An arginine on a loop, just past a helix bearing two aspartates, is the most distinctive residue of this site on the THUMP domain of ribosomal RNA large subunit methyltransferase K/L from Pseudomonas savastanoi pv. phaseolicola. The binder is an antibody Fv, numbered sequentially along each chain. All structures and binding effects described here are predicted, and none has been measured.

Target: TAYRLCLWSRLANRVLLVLKRFPMKDAEDLYHGVLDVEWQDHLESDGTIAVEFSGHGSGIDNTHFGALKVKDAIVDKLRTPDGERPSVDKINPDLRVHLRLDRGEAILSLDL

Starting design: VH: EVKLEESGGGLVQPGGSMKLSCAASGFELGLYQIDWVRQSPEKGLEWVAEILHYYLDYAIHYAESVKGRFTVSRDDSKSSVYLQMNSLRAEDTGIYYCSGRRNQYWGQGTLVTVSA VL: QVVLTQSPGIMSASPGEKVTITCSASSSVDDIYWFQQKPGTSPKLWIYSTSVLASGVPARFRGSGSGTSYSLTISRMEAEDAATYYCQQRYRIPYTFGGGTKLEIK

The starting design is the first baseline, and each round mutates the current baseline and is compared with it.

The first round changes heavy-chain His53 to Tyr, light-chain Arg92 to Ser and light-chain Ile93 to Tyr. The original residues respectively hydrogen-bond to target Tyr31, bond to the Gly83 backbone and pack against Arg79. The variant ranks far worse. It has no reliable pose, so the cause cannot be located.

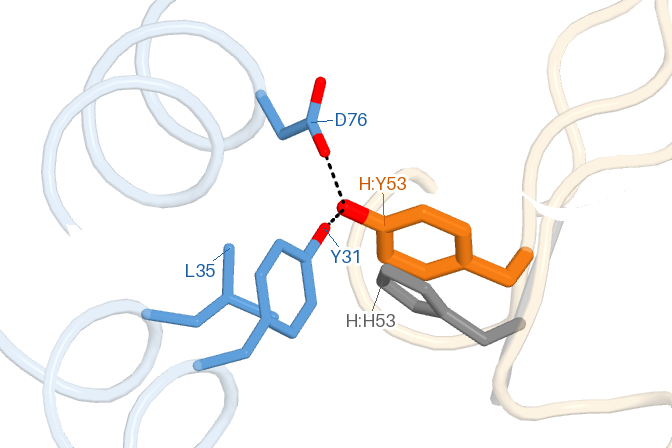
Heavy-chain His53 to Tyr near target Tyr31, Leu35 and Asp76, with the old side chain gray, the new one orange and target residues blue. Dashes in these pictures mark polar contacts in a single prediction; a bond that most other predictions lack is treated as absent in the text.

Round two pairs light-chain Ile93 to Tyr with heavy-chain Tyr55 to Lys, replacing a CDR-H2 ring that rests on target His32 and Leu35. The pair ranks far better and becomes the baseline. Lys55 retains the Leu35 packing and adds a salt bridge to Asp36, while Tyr93 still lies against Arg79. Lysine plausibly suits this helix by offering a hydrocarbon stem with a charged tip, although either mutation may contribute.

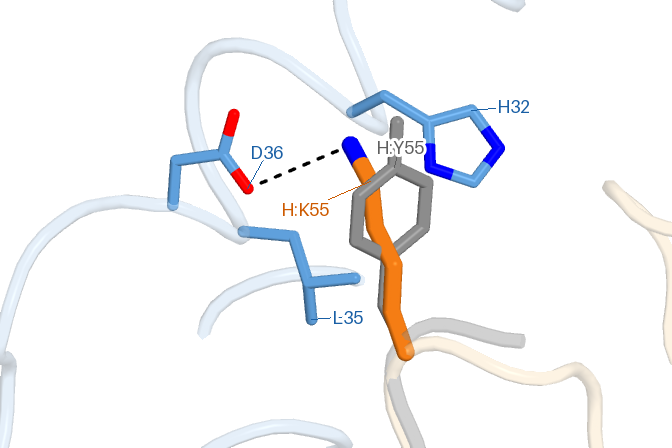
Heavy-chain Tyr55 to Lys with target His32, Leu35 and Asp36.

Round three makes light-chain Asp30 to Val and Tyr91 to Asp. Asp30 forms a salt bridge with target Arg85 and bonds to the Val88 backbone; Tyr91 covers Arg85 and hydrogen-bonds to Ser87. This combination ranks far worse, with no dependable pose. Disturbing both residues probably loosens the hold on this loop.

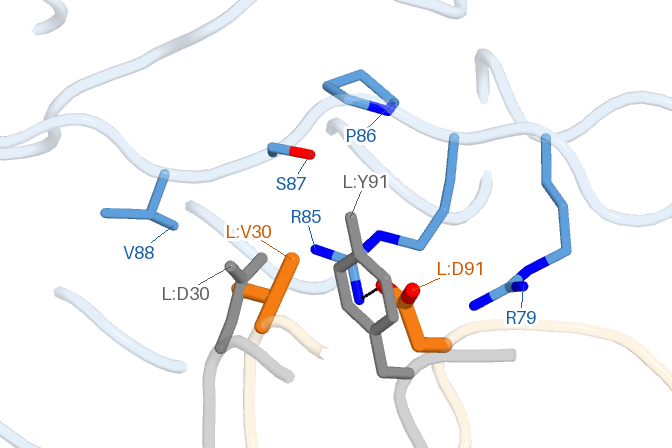
Light-chain Asp30 to Val and Tyr91 to Asp beside target Arg79 and Arg85 through Val88.

Next come heavy-chain Leu56 to Ile, at a contact with target Asp76, and light-chain Tyr91 to Arg and Tyr95 to Ser, the latter at a faint contact with Arg79. The design ranks far worse. Its placement is uncertain, but another positive charge beside target Arg79 and Arg85 may be unwelcome.

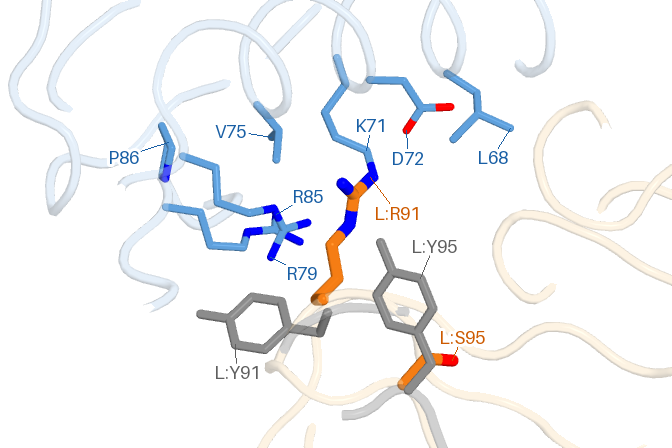
Light-chain Tyr91 to Arg and Tyr95 to Ser, overlaid on the baseline pose near target Arg79 and Arg85.

Round five combines heavy-chain Lys55 to Ile with light-chain Asp30 to Trp and Arg92 to Val, at the partners of target Asp36, Arg85 and Gly83. It ranks far worse and yields no trustworthy pose. Uncharged replacements cannot maintain the salt bridges to Asp36 and Arg85, which is a likely cost.

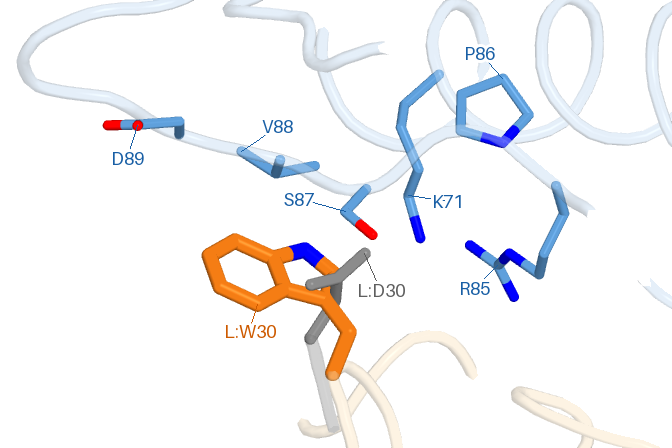
Light-chain Asp30 to Trp with target Lys71, Arg85 and Val88.

In CDR-H3, heavy-chain Arg102 bridges target Asp72 and Asp76. Round six changes Arg102 to Lys, alongside light-chain Arg92 to Gln and Tyr95 to His, near target Gly83 and Arg79. The result ranks far worse, without a settled pose. Lysine preserves the charge but may span the aspartates less well than arginine's broad guanidinium group.

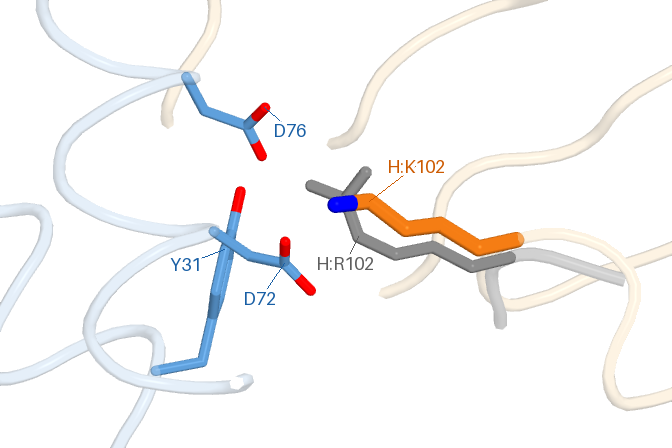
Heavy-chain Arg102 to Lys, overlaid on the baseline pose with target Tyr31, Asp72 and Asp76.

Round seven introduces heavy-chain Leu31 to Phe and Arg101 to Asp, with light-chain Arg90 to Glu. Leu31 touches target His32, Arg101 has had no stable partner since round two, and Arg90 grazes Arg79 and Arg85. The variant ranks better, and all three mutations are kept. Phe31 packs on target Glu28 while preserving a backbone bond to His32, Asp101 pairs with Lys69, and Glu90 only brushes Arg85. The charge reversals plausibly suit these basic neighbours, though the credit cannot be divided.

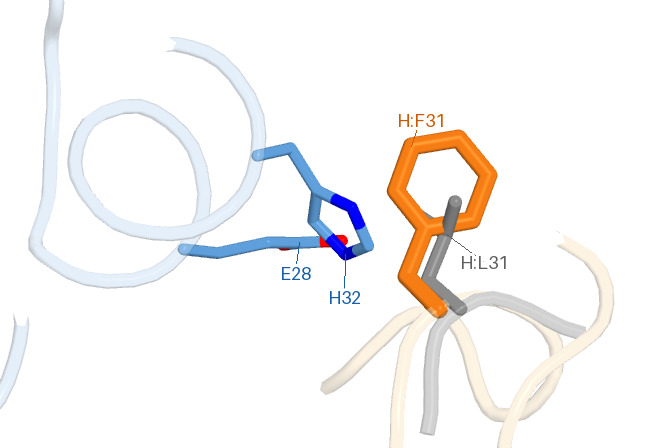
Heavy-chain Leu31 to Phe with target Glu28 and His32.

Heavy-chain Tyr32 to Trp, light-chain Asp30 to Asn and light-chain Ser49 to Lys follow in round eight. The old residues respectively pack on target Glu28, pair with Arg85 and skim Leu68. Together the mutations rank far worse, and no clear pose emerges. Asparagine has aspartate's shape without its charge, so the Arg85 pairing is one suspect.

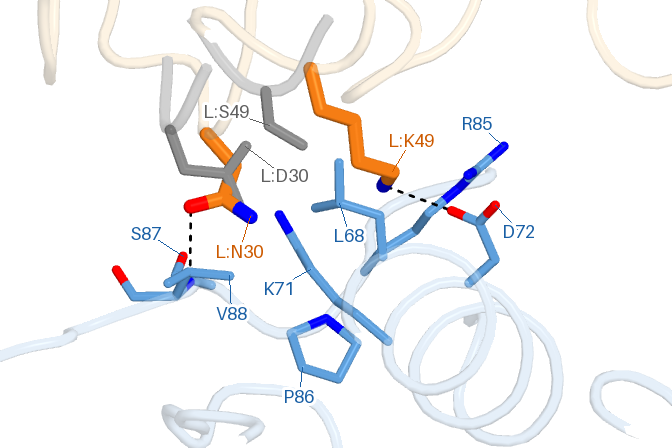
Light-chain Asp30 to Asn and Ser49 to Lys with target Leu68, Lys71 and Arg85.

Round nine makes heavy-chain Arg102 to Gly, light-chain Tyr48 to Phe and light-chain Tyr91 to Asn. Besides the aspartate and loop contacts already described, this involves framework Tyr48, which packs on target Phe65 and Leu68 and hydrogen-bonds to Asn62 and the Phe65 backbone. The design ranks far worse. The pose shifts: Gly102 holds nothing, Phe48 keeps only its Phe65 packing, and Asn91 makes a backbone bond to Arg85. Weakening several anchors at once probably lets the Fv slide.

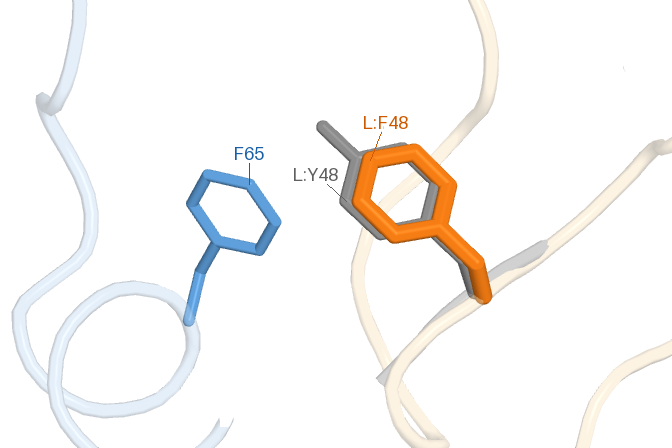
Light-chain Tyr48 to Phe at target Phe65, with the earlier binder overlaid on the new pose.

Round ten tests light-chain Tyr48 to His and Tyr93 to Met, replacing rings that lie on target Phe65 and Leu68 and on Arg79. The variant ranks worse. His48 retains only Leu68, and Met93 scarcely reaches Arg79. Other binder residues gain bonds to Arg79, apparently too little to offset the lost tyrosine contacts.

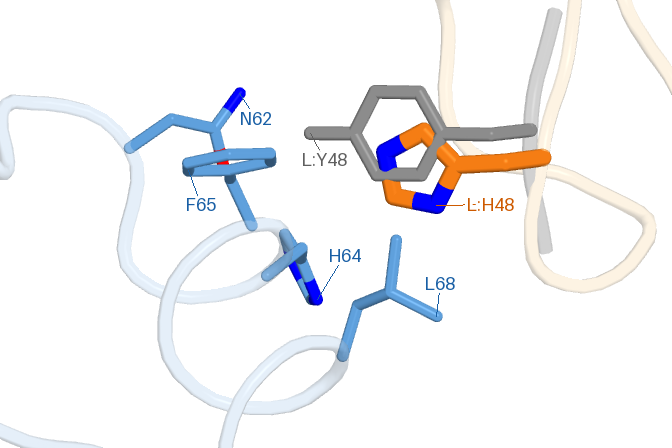
Light-chain Tyr48 to His with target Asn62, His64, Phe65 and Leu68.

Round eleven makes heavy-chain Leu52 to Lys, Lys55 to Ser and Gln104 to Gly. Leu52 has no lasting contact, Lys55 pairs with target Asp36, and Gln104 packs on Phe65. This set ranks worse. Lys52 reaches Asp76 but approaches the like-charged Arg79, while Ser55 and Gly104 appear too short to preserve the old contacts.

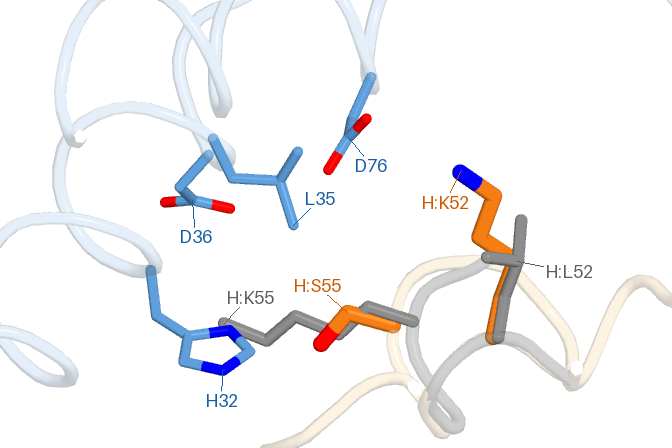
Heavy-chain Lys55 to Ser and Leu52 to Lys with target His32, Leu35, Asp36 and Asp76.

The twelfth round alters heavy-chain His53 to Tyr, Asp101 to Asn and Arg102 to Tyr, at the partners of target Tyr31, Lys69 and the Asp72 and Asp76 pair. It ranks far worse. No pose is credible, but neutralising CDR-H3's charged contacts is a plausible cause.

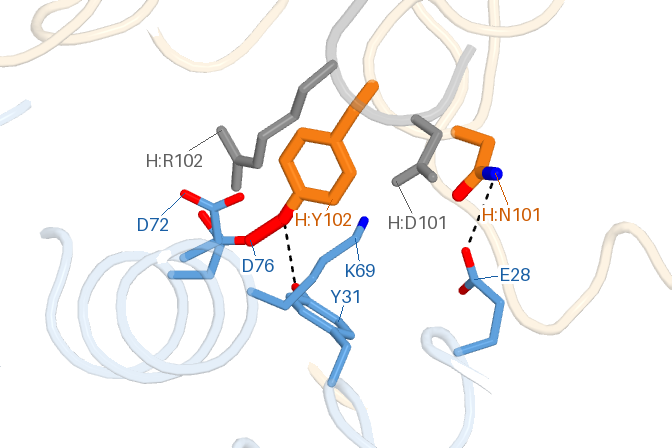
Heavy-chain Arg102 to Tyr and Asp101 to Asn with target Lys69, Asp72 and Asp76.

Round thirteen changes heavy-chain Glu28 to Asn, Gly30 to Arg and Asp57 to Asn, none of which consistently touches the target. The variant ranks better and becomes the baseline. The new residues also lack steady contacts, but heavy-chain Tyr32 now hydrogen-bonds to target Glu28, and Lys55 bonds to and packs on target His32. A more positive heavy chain may suit this acidic region, although direct contacts at the mutated positions do not explain the gain.

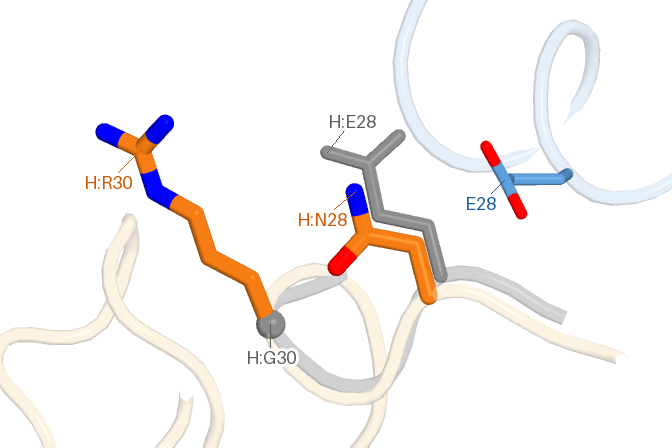
Heavy-chain Glu28 to Asn and Gly30 to Arg with target Glu28.

Heavy-chain Asp101 to Asn and Arg102 to Tyr return in round fourteen, again replacing the salt-bridging residues, now with light-chain Arg92 to Ser at a marginal contact near target Gly83. The design ranks far worse. Asn101 hydrogen-bonds to target Lys69, Tyr102 packs on Asp72 and bonds to Asp76, and Ser92 grazes Arg79. The CDR-H3 partners persist, which suggests that neutral contacts substitute poorly for charge pairs here.

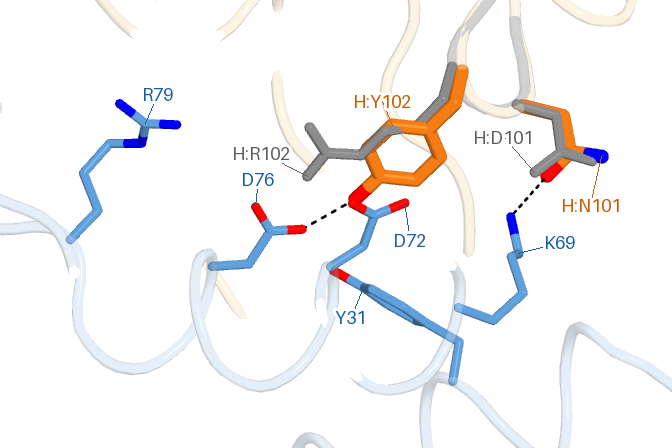
Heavy-chain Arg102 to Tyr and Asp101 to Asn among target Lys69, Asp72, Asp76 and Arg79.

Round fifteen couples heavy-chain Leu52 to Lys with light-chain Ala54 to Gln, both at positions without stable contacts. It ranks about the same, and the baseline stays. Gln54 finds no partner, while Lys52 again pairs with target Asp76 close to Arg79, so attraction and repulsion may cancel. The loss in round eleven therefore more likely comes from its other mutations.

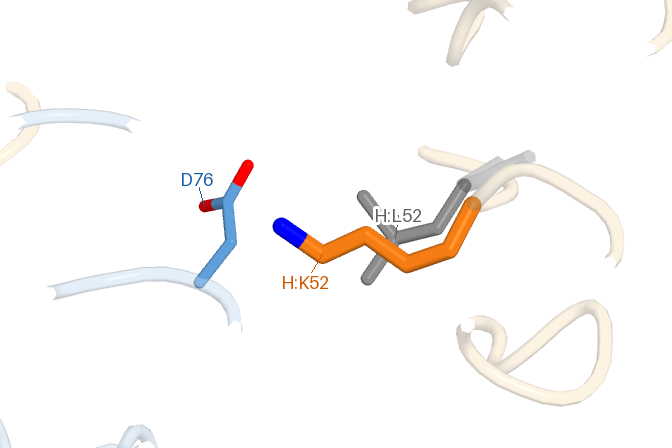
Heavy-chain Leu52 to Lys with target Asp76.

Round sixteen makes light-chain Asp30 to Ser, Tyr33 to Lys and Tyr48 to Lys. Asp30 pairs with target Arg85, Tyr33 brushes Leu68, and Tyr48 bonds to Asn62 while covering Phe65 and Leu68. The variant ranks far worse. Ser30 keeps the Val88 backbone bond, Lys48 keeps the packing, and Lys33 has no steady partner. The missing Arg85 salt bridge and Asn62 bond are likely contributors.

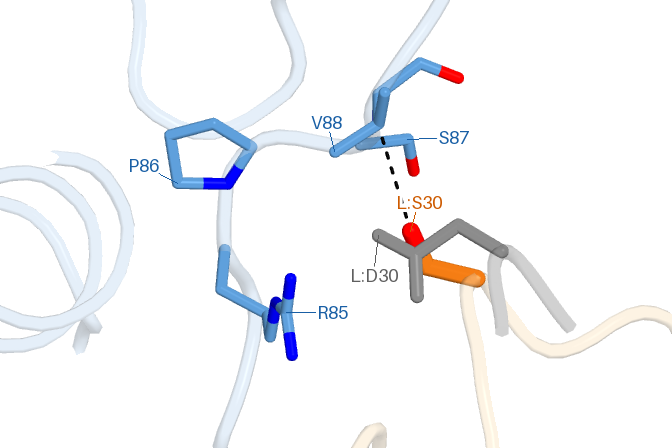
Light-chain Asp30 to Ser with target Arg85 through Val88.

Round seventeen makes light-chain Tyr48 to Asp, Tyr93 to Arg and Tyr95 to Ile, replacing the ring on target Phe65 and Leu68 and those beside Arg79. The result ranks worse. Asp48 hardly meets Leu68, Ile95 loses contact, and Arg93 bonds to the Pro81 backbone but sits near Arg79. Lost packing and charge repulsion probably both count.

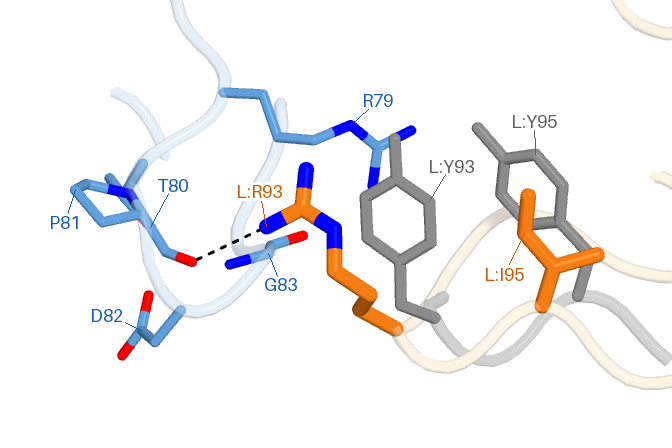
Light-chain Tyr93 to Arg and Tyr95 to Ile beside target Arg79 through Gly83.

The best design is that of round thirteen, which also carries the mutations of rounds two and seven. It ranks far better than the start, and its interface is predicted with confidence.

Final design: VH: EVKLEESGGGLVQPGGSMKLSCAASGFNLRFYQIDWVRQSPEKGLEWVAEILHYKLNYAIHYAESVKGRFTVSRDDSKSSVYLQMNSLRAEDTGIYYCSGDRNQYWGQGTLVTVSA VL: QVVLTQSPGIMSASPGEKVTITCSASSSVDDIYWFQQKPGTSPKLWIYSTSVLASGVPARFRGSGSGTSYSLTISRMEAEDAATYYCQQEYRYPYTFGGGTKLEIK

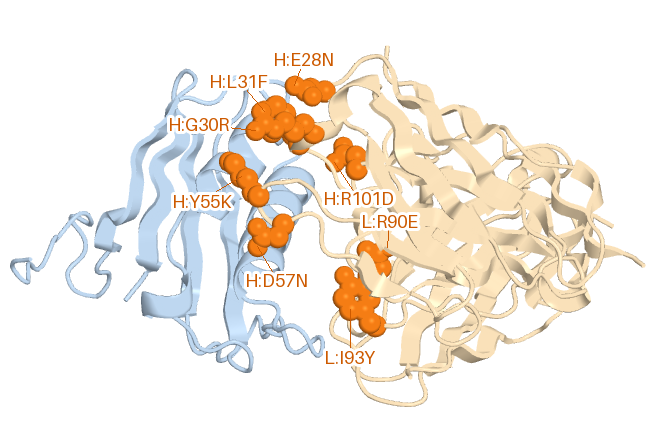
The final complex, with the target pale blue, the binder pale orange and side chains that differ from the start as orange spheres.

The predictions favor matched charges across this site: heavy-chain Lys55 for target Asp36, heavy-chain Asp101 for Lys69, heavy-chain Arg102 for Asp72 and Asp76, and light-chain Asp30 for Arg85. They also favor tyrosines that pack or hydrogen-bond, with light-chain Tyr48 at target Asn62, Phe65 and Leu68, Tyr91 at Arg85 and Ser87, and Tyr93 at Arg79. Heavy-chain Phe31, Tyr32 and His53 supply rings against the helix bearing target Glu28, Tyr31 and His32. The changes to avoid are neutralising the paired charges, replacing these tyrosines and placing arginine at light-chain 91 or 93, beside the target's own arginines. Because every round changes several residues together, each preference remains an inference from the combinations tried.